Side-chain changes in a nanobody designed against ClpS

The target is ClpS, a bacterial adapter protein that delivers substrates to the ATP-dependent Clp protease. The binder is a nanobody (VHH).

Target sequence: MSSCTSCEVKDQTNTAQLPEWGKRYKVILLNDDVTTMDFVVMILLDVFLKSFDDAVELMFQIHYEGMGIAGVYVKEIAEAKQEQVRQLAAAAGFPLRCTLMQE

Starting binder sequence: EVQLVESGGGLVQAGGSLRLSCAASGFTSNNYTMYWYRQAPGKEREWVAAITSKGKTYYADSVKGRFTISRDNSKNTVYLQMNSLKPEDTAVYYCNVLTLDVDGNLYSYWGQGTQVTVSS

Structure prediction before any mutation:
Amino acid sequence: MSSCTSCEVKDQTNTAQLPEWGKRYKVILLNDDVTTMDFVVMILLDVFLKSFDDAVELMFQIHYEGMGIAGVYVKEIAEAKQEQVRQLAAAAGFPLRCTLMQE
Amino acid sequence: EVQLVESGGGLVQAGGSLRLSCAASGFTSNNYTMYWYRQAPGKEREWVAAITSKGKTYYADSVKGRFTISRDNSKNTVYLQMNSLKPEDTAVYYCNVLTLDVDGNLYSYWGQGTQVTVSS
Repeated sequence: MSSCTSCEVKDQTNTAQLPEWGKRYKVILLNDDVTTMDFVVMILLDVFLKSFDDAVELMFQIHYEGMGIAGVYVKEIAEAKQEQVRQLAAAAGFPLRCTLMQE
Repeated sequence: EVQLVESGGGLVQAGGSLRLSCAASGFTSNNYTMYWYRQAPGKEREWVAAITSKGKTYYADSVKGRFTISRDNSKNTVYLQMNSLKPEDTAVYYCNVLTLDVDGNLYSYWGQGTQVTVSS
């Protein structure tokens, strides 16, 4: 798979004036050719607490657009969500990538 | 118990059409997403099309514009209309249902498949 040159693209809006505790991060799932659609739906249900219909629609957005925003959280929560996704994907043997981008 | 039965496969010449059906039973509601997948000899199974519980449709790039997925909730059946068929469409076609049980657990059910063969 060709590497994505923009996988860690940060939001260009000026949030440097907010205290660190007030900054929010987009938790982004990236499409790949191995991870199954059912697994992505499971992640969106269990980690990001989406409704069934929203999880399916977001999974298709990720598939078509190459990425989707699974949620927006303060830093510590966003990092915990990212780690949950990493652990679940590793346990299932999938290369699903989850990145953070400052809102 | 959930059961999925595909039908409508067969042999067709390139440029022709087929309509596949997937009859679902054992569901207590229409709250499920239905997928069509296909698997050609020696290749991995690939996703083809999907229709959500609310009727929204999605297609793989390779079939977009040629295939149409639809559902008839009164018959609990999903259809795949396949037009302008190409030899590359030759595969076993599987229907697959994704749903939640009453406890919120995700289940995936598969049919046994129907063969589609497109001759040149």

The site is a helical surface of ClpS. Its nonpolar and aromatic residues include Met37, Val41, Met42, Leu45, Phe52, Val56, Met59, Phe60 and Tyr64, with His63 and the acidic Asp38, Asp53 and Glu57 among them. The starting binder meets this surface with all three complementarity-determining regions (CDRs) and with framework Trp47. Residues are numbered sequentially along each chain, without an antibody numbering scheme.

All structures and binding effects described here are computed rather than measured, and they may be mistaken. Each variant is built on, and compared with, the working design, meaning the best design up to that point.

Variant 1. With Lys56 changed to His in CDR2, the predicted affinity of the binder stays about the same. The lysine only grazes target Glu57, whereas the histidine rests against it and forms a hydrogen bond. Binder Thr52 and Tyr58 also gain hydrogen bonds to Glu57, and binder Thr33 settles against target Val56, but the salt bridge from binder Lys54 to target Asp53 is lost. These gains and losses may roughly cancel. The change is not kept.

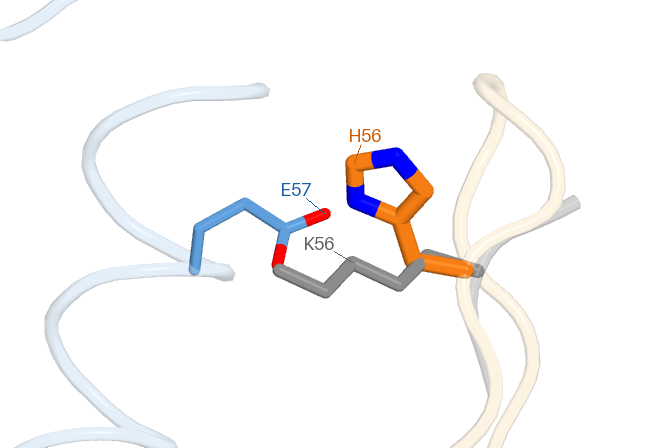
Lys56 to His beside target Glu57, with the old side chain in gray, the new one in orange and the target in blue. Dashes in these pictures mark polar contacts in a single prediction; the text counts only contacts that most of the models share.

Variant 2. Tyr32 to Ser, in CDR1, registers as a large gain in predicted affinity. Both the tyrosine and the serine make only marginal contact with target Phe52. The differences lie elsewhere: neighboring binder Asn31 now lies against Phe52, and binder Tyr35 loses its contact with target Met37. Removing a bulky ring may let the loop sit more comfortably, although the contacts alone do not account for so large an effect. This variant becomes the working design.

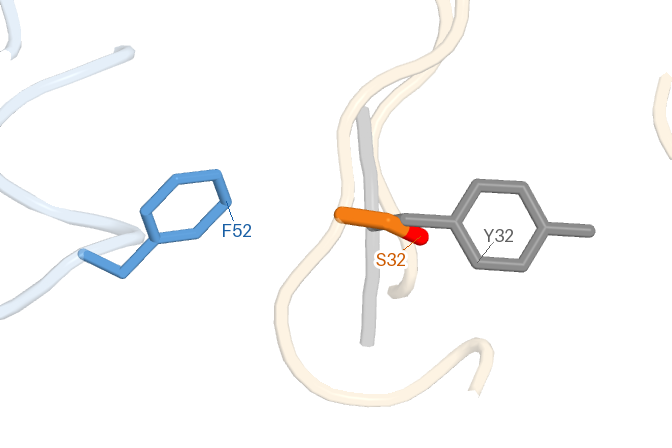
Tyr32 to Ser, shown with target Phe52.

Variant 3. Changing Ala50 to Asp in CDR2 brings a large decline in predicted binding. The alanine presents a methyl group to the ring of target Phe60. The aspartate still contacts that ring, but the binder shifts its position on the target. A carboxylate is costly to shield from water and gains little from an aromatic face, so both its charge and its added size are plausible causes. Ala50 is retained.

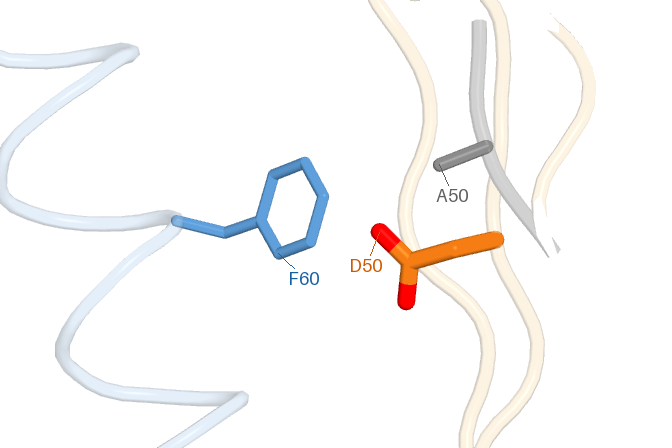
Ala50 to Asp, shown with target Phe60.

Variant 4. Together, Lys54 to Tyr and Tyr58 to Val in CDR2 and Leu106 to Phe in CDR3 push predicted binding sharply downward. In the working design, Lys54 forms a salt bridge with target Asp53, Tyr58 lies against target Phe60 and Tyr64, and Leu106 sits among target Met42, Leu45 and Phe52. The variant cannot be placed reliably on the target, so its contacts are unknown. It removes a charge, trims an aromatic side chain and enlarges an aliphatic one, and the loss cannot be assigned to any one of these. None is kept.

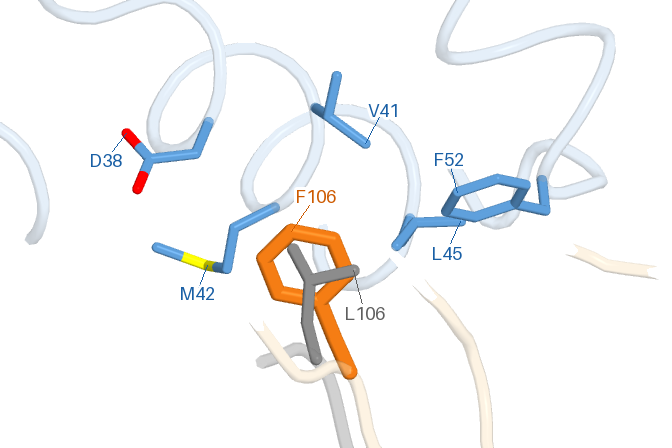
Leu106 to Phe, shown with target Asp38, Val41, Met42, Leu45 and Phe52.

Variant 5. With Thr33 to Trp in CDR1, Tyr58 to Leu in CDR2 and Leu106 to Pro in CDR3, the predicted affinity falls far short of that of the working design. Thr33 lies at the fringe of target Phe52 and Val56, while Tyr58 and Leu106 make the nonpolar contacts just described. Again, no dependable binding geometry emerges. Tryptophan could crowd the interface, leucine lacks the flat ring of tyrosine, and proline restricts the backbone, but these possibilities are not separated. All three changes are discarded.

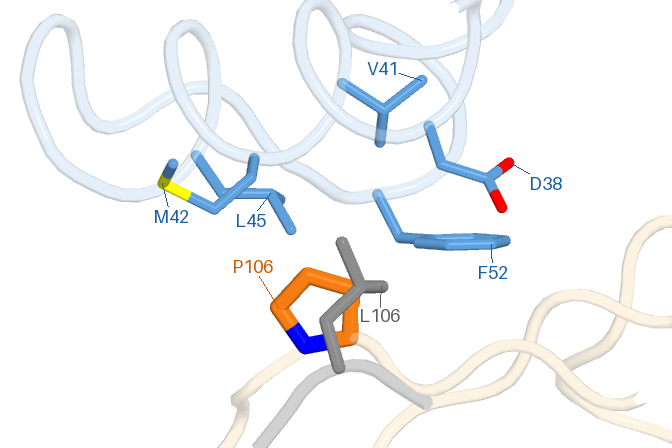
Leu106 to Pro, with the variant overlaid on the earlier design's pose, shown with target Asp38, Val41, Met42, Leu45 and Phe52.

Variant 6. Leu100 to Trp, in CDR3, is modeled as greatly impairing binding. The leucine contacts target Phe52, and the tryptophan reaches both Phe52 and Leu45. The broader nonpolar contact does not explain the loss. One possibility is that the large indole intrudes on a surface already occupied by binder Leu106, which touches the same target residues. The change is not adopted.

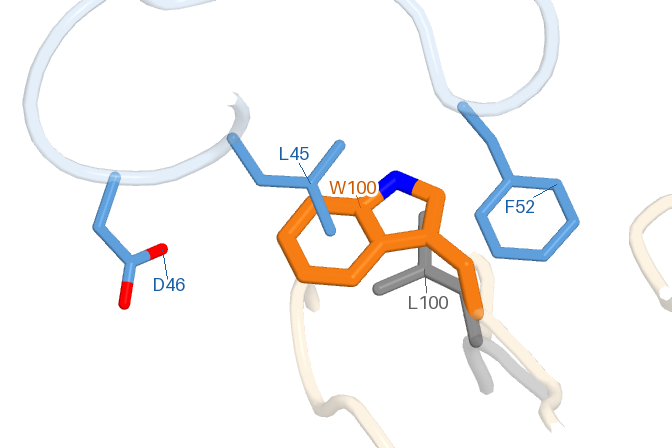
Leu100 to Trp, shown with target Leu45, Asp46 and Phe52.

Variant 7. With Ser108 changed to His in CDR3, the predicted affinity moves downward. The serine forms a hydrogen bond to target Asp38, and the histidine keeps such a bond while also pressing against that residue. Binder Lys56 gains contact with target Glu57, but binder Leu98 loses its contacts with target Asp38 and Val41. The larger ring seems to supply the same polar interaction at the expense of its neighbor's fit. Ser108 stays.

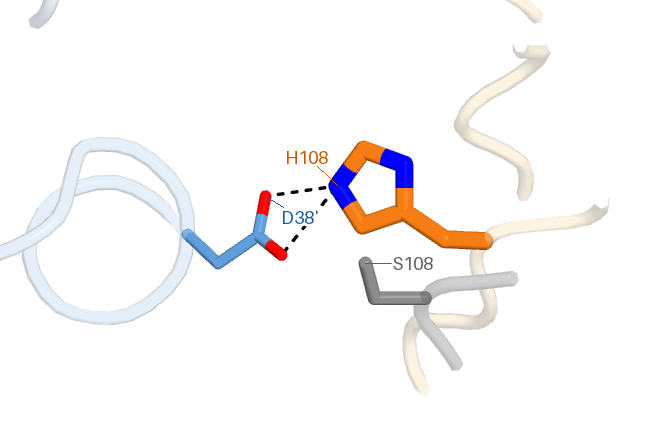
Ser108 to His, shown with target Asp38.

Variant 8. The combination of Ser32 to Thr in CDR1, Tyr58 to Asp in CDR2 and Leu98 to Gly in CDR3 registers as a large loss of predicted affinity. In the working design, Ser32 only brushes target Phe52, Tyr58 covers target Phe60 and Tyr64, and Leu98 meets target Asp38, Val41 and Phe52. The modeled complex is too uncertain for new contacts to be read. Aspartate would put a negative charge near aromatic rings and target Glu57, and glycine would leave the space of Leu98 empty. Either could contribute, but no change is isolated and none is carried forward.

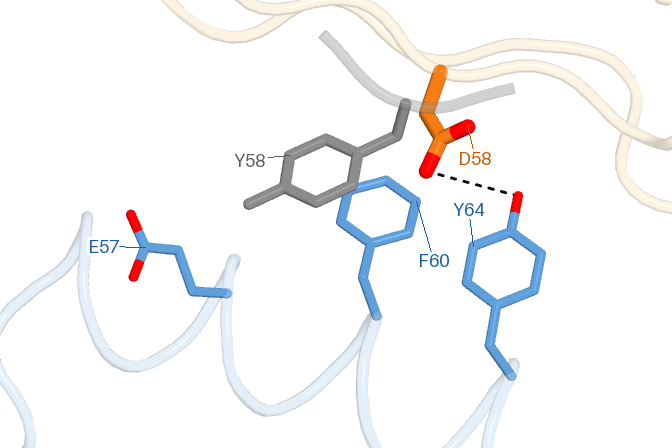
Tyr58 to Asp, shown with target Glu57, Phe60 and Tyr64.

Variant 9. Changing Asn31 to Asp in CDR1 produces no real shift in predicted binding. The asparagine lies against target Phe52, while the similarly sized but charged aspartate makes only glancing contact. This suggests that the contact contributes little, and that it is not by itself the source of the gain in variant 2. The working design keeps Asn31.

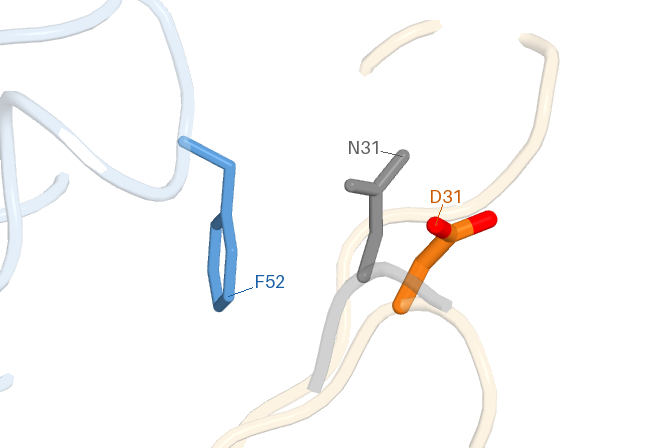
Asn31 to Asp, shown with target Phe52.

Variant 10. Leu106 to Ser, in CDR3, pushes predicted binding steeply downward. The leucine fits against target Met42, Leu45 and Phe52, whereas the serine just skims Met42, Leu45 and Asp46. The rest of the interface also adjusts. Binder Tyr35 gains contact with target Met37, and binder Tyr37 touches target Thr36 and hydrogen-bonds to the Met37 backbone. Meanwhile, binder Trp47 and Tyr58 lose contact with target Tyr64, and binder Lys54 no longer lies closely against target Asp53. A small polar side chain probably leaves the hydrophobic patch unfilled. Leu106 is retained.

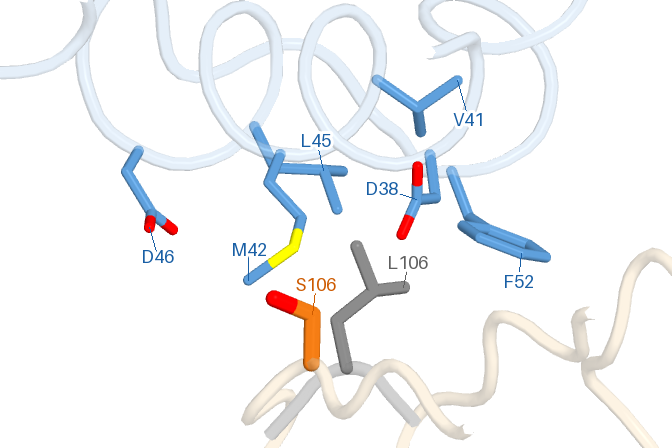
Leu106 to Ser, shown with target Asp38, Val41, Met42, Leu45, Asp46 and Phe52.

Variant 11. The predicted affinity conferred by Leu106 to Lys trails that of the working design by a wide margin. The lysine still lies along target Met42 and Leu45 and adds a salt bridge to target Asp46, but it gives up the leucine's contact with Phe52. An ion pair at the edge of the patch appears to be a poor substitute for a branched nonpolar group within it. The change is not kept.

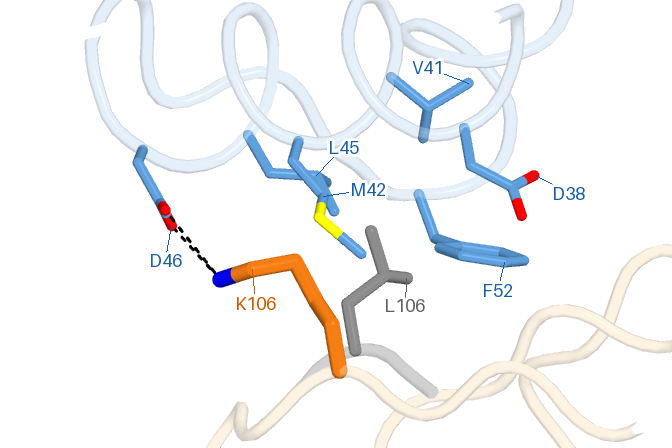
Leu106 to Lys, shown with target Asp38, Val41, Met42, Leu45, Asp46 and Phe52.

Variant 12. Tyr59 to Asn, in CDR2, is modeled as leaving binding essentially unaffected. Both residues form a backbone hydrogen bond to target Tyr64. An interaction made through the main chain need not depend on the side chain, which probably explains why the ring can be removed. The working design is unchanged.

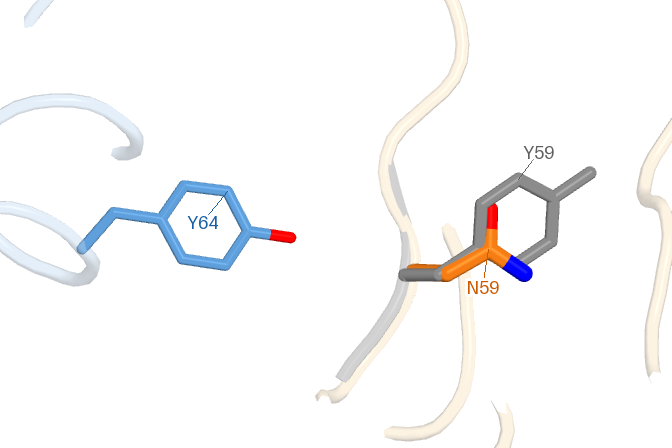
Tyr59 to Asn, shown with target Tyr64.

Variant 13. With Thr33 changed to Val in CDR1, the predicted affinity moves upward. The threonine only skirts target Phe52 and Val56, while the valine makes firm contact with Val56. Binder Tyr35 also gains a hydrogen bond to target Asp38. Valine has nearly the shape of threonine, with a methyl in place of the hydroxyl, so it likely suits these nonpolar neighbors better without needing more room. This variant, carrying Ser32 and Val33, becomes the working design.

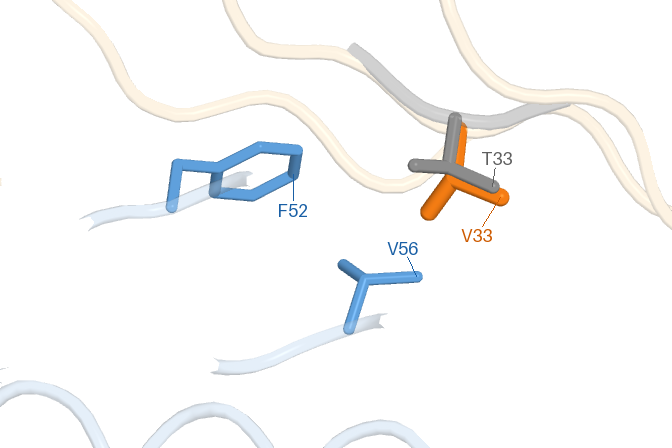
Thr33 to Val, shown with target Phe52 and Val56.

Variant 14. Gly55 to Ser, in CDR2, registers as neutral for predicted affinity. Neither residue makes a persistent contact with the target. The loop seems to tolerate a small side chain here, but that side chain has nothing to engage. Gly55 stays.

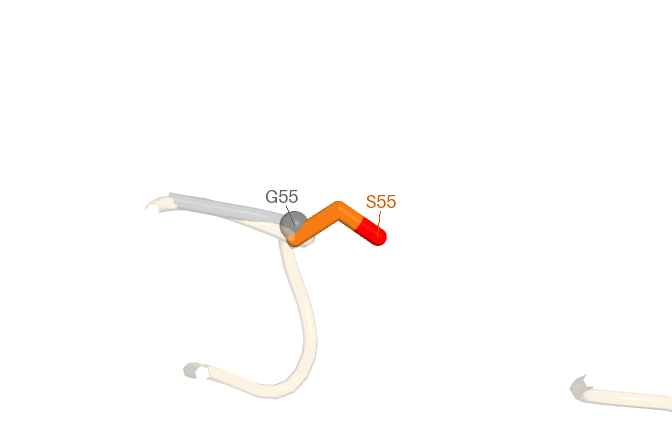
Gly55 to Ser, with no target residue near enough to be drawn.

Variant 15. Changing Leu106 to Val in CDR3 brings a large decline in predicted binding. Of the leucine's contacts with target Met42, Leu45 and Phe52, only a faint one with Leu45 remains. Valine is nonpolar but shorter, and it branches closer to the backbone. Taken with the serine and lysine variants, this suggests that the position needs both hydrophobic character and enough reach to meet Phe52. The change is discarded.

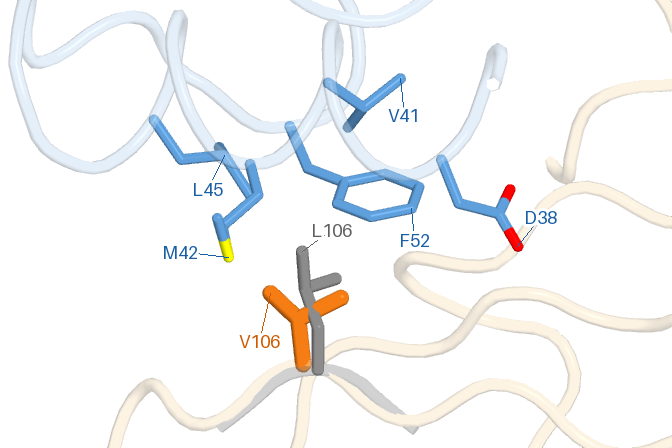
Leu106 to Val, shown with target Asp38, Val41, Met42, Leu45 and Phe52.

Variant 16. Together, Met34 to Ile in CDR1 and Thr99 to Phe and Leu100 to Gln in CDR3 push predicted binding upward. Positions 34 and 99 have no lasting target contact before or after, and Gln100 lies against target Phe52 as the leucine did. Binder Tyr35 gains contact with target Phe60. The changes may act indirectly, through the binder's internal packing or loop shape, but the contacts offer little explanation and no single change can be credited. All three enter the working design.

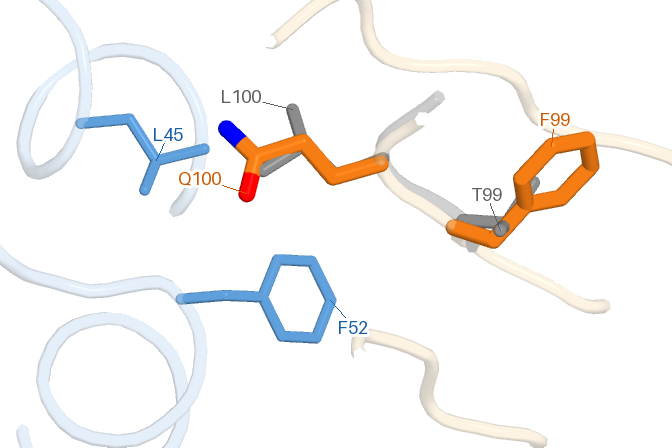
Leu100 to Gln and Thr99 to Phe, shown with target Leu45 and Phe52.

Variant 17. The predicted affinity conferred by Tyr59 to Leu, in CDR2, is about equal to that of the working design. The backbone hydrogen bond to target Tyr64 persists, as it does with asparagine. Aromatic, polar and aliphatic side chains thus behave alike here, consistent with a role played by the main chain. Tyr59 is retained.

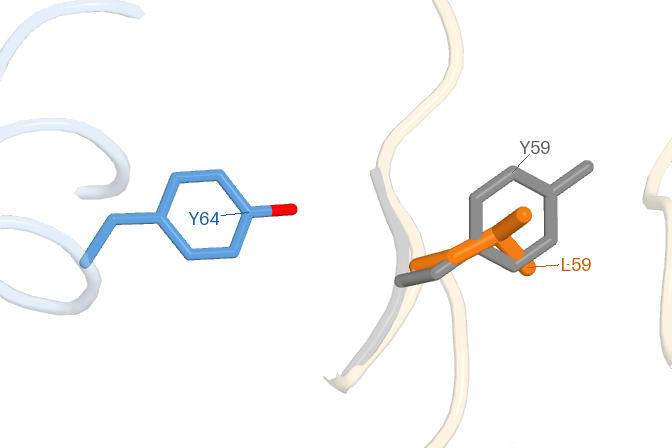
Tyr59 to Leu, shown with target Tyr64.

The best design overall is variant 16, which carries Tyr32 to Ser, Thr33 to Val, Met34 to Ile, Thr99 to Phe and Leu100 to Gln. It is predicted to bind far better than the starting design, and its interface is modeled with confidence.

Final binder sequence: EVQLVESGGGLVQAGGSLRLSCAASGFTSNNSVIYWYRQAPGKEREWVAAITSKGKTYYADSVKGRFTISRDNSKNTVYLQMNSLKPEDTAVYYCNVLFQDVDGNLYSYWGQGTQVTVSS

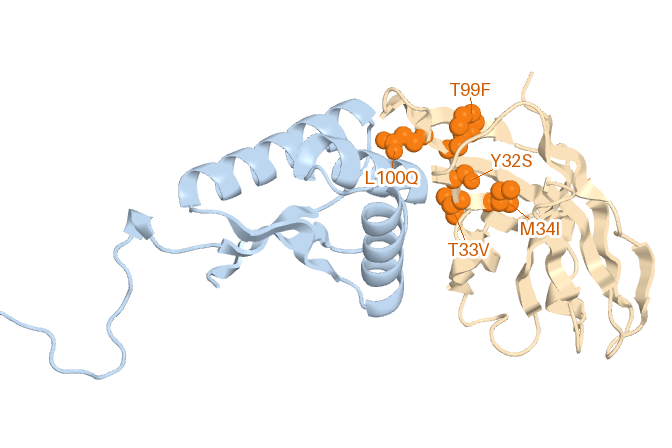
The whole final complex, with the target in pale blue, the binder in pale orange and the side chains that differ from the start as orange spheres.

For this site on ClpS, the predictions favor closely fitted nonpolar contact in two regions. In the first, binder Leu106 meets target Met42, Leu45 and Phe52, supported by Leu98 against Val41 and Phe52 and by Val33 against Phe52 and Val56. Leucine is clearly preferred at position 106 over the shorter, polar and charged replacements tested alone. In the second, binder Tyr35, Trp47, Tyr58 and the small Ala50 surround target Phe60, with the aromatic residues extending to Met37, His63 and Tyr64. Keeping Tyr58 and Leu98 is prudent, although they are replaced only alongside other changes.

Polar contacts complete the modeled interface. Binder Ser108 and Tyr35 hydrogen-bond to target Asp38, binder Lys54 and Lys56 pair with target Asp53 and Glu57, and the backbone of binder residue 59 bonds to target Tyr64. In CDR1, the predictions favor a small serine at position 32 and a compact nonpolar valine at 33, while positions 31, 55, 56 and 59 tolerate the changes tried. They disfavor an acidic side chain at position 50, the added bulk of tryptophan at 100 or histidine at 108, and trading the hydrophobic fit at 106 for a salt bridge.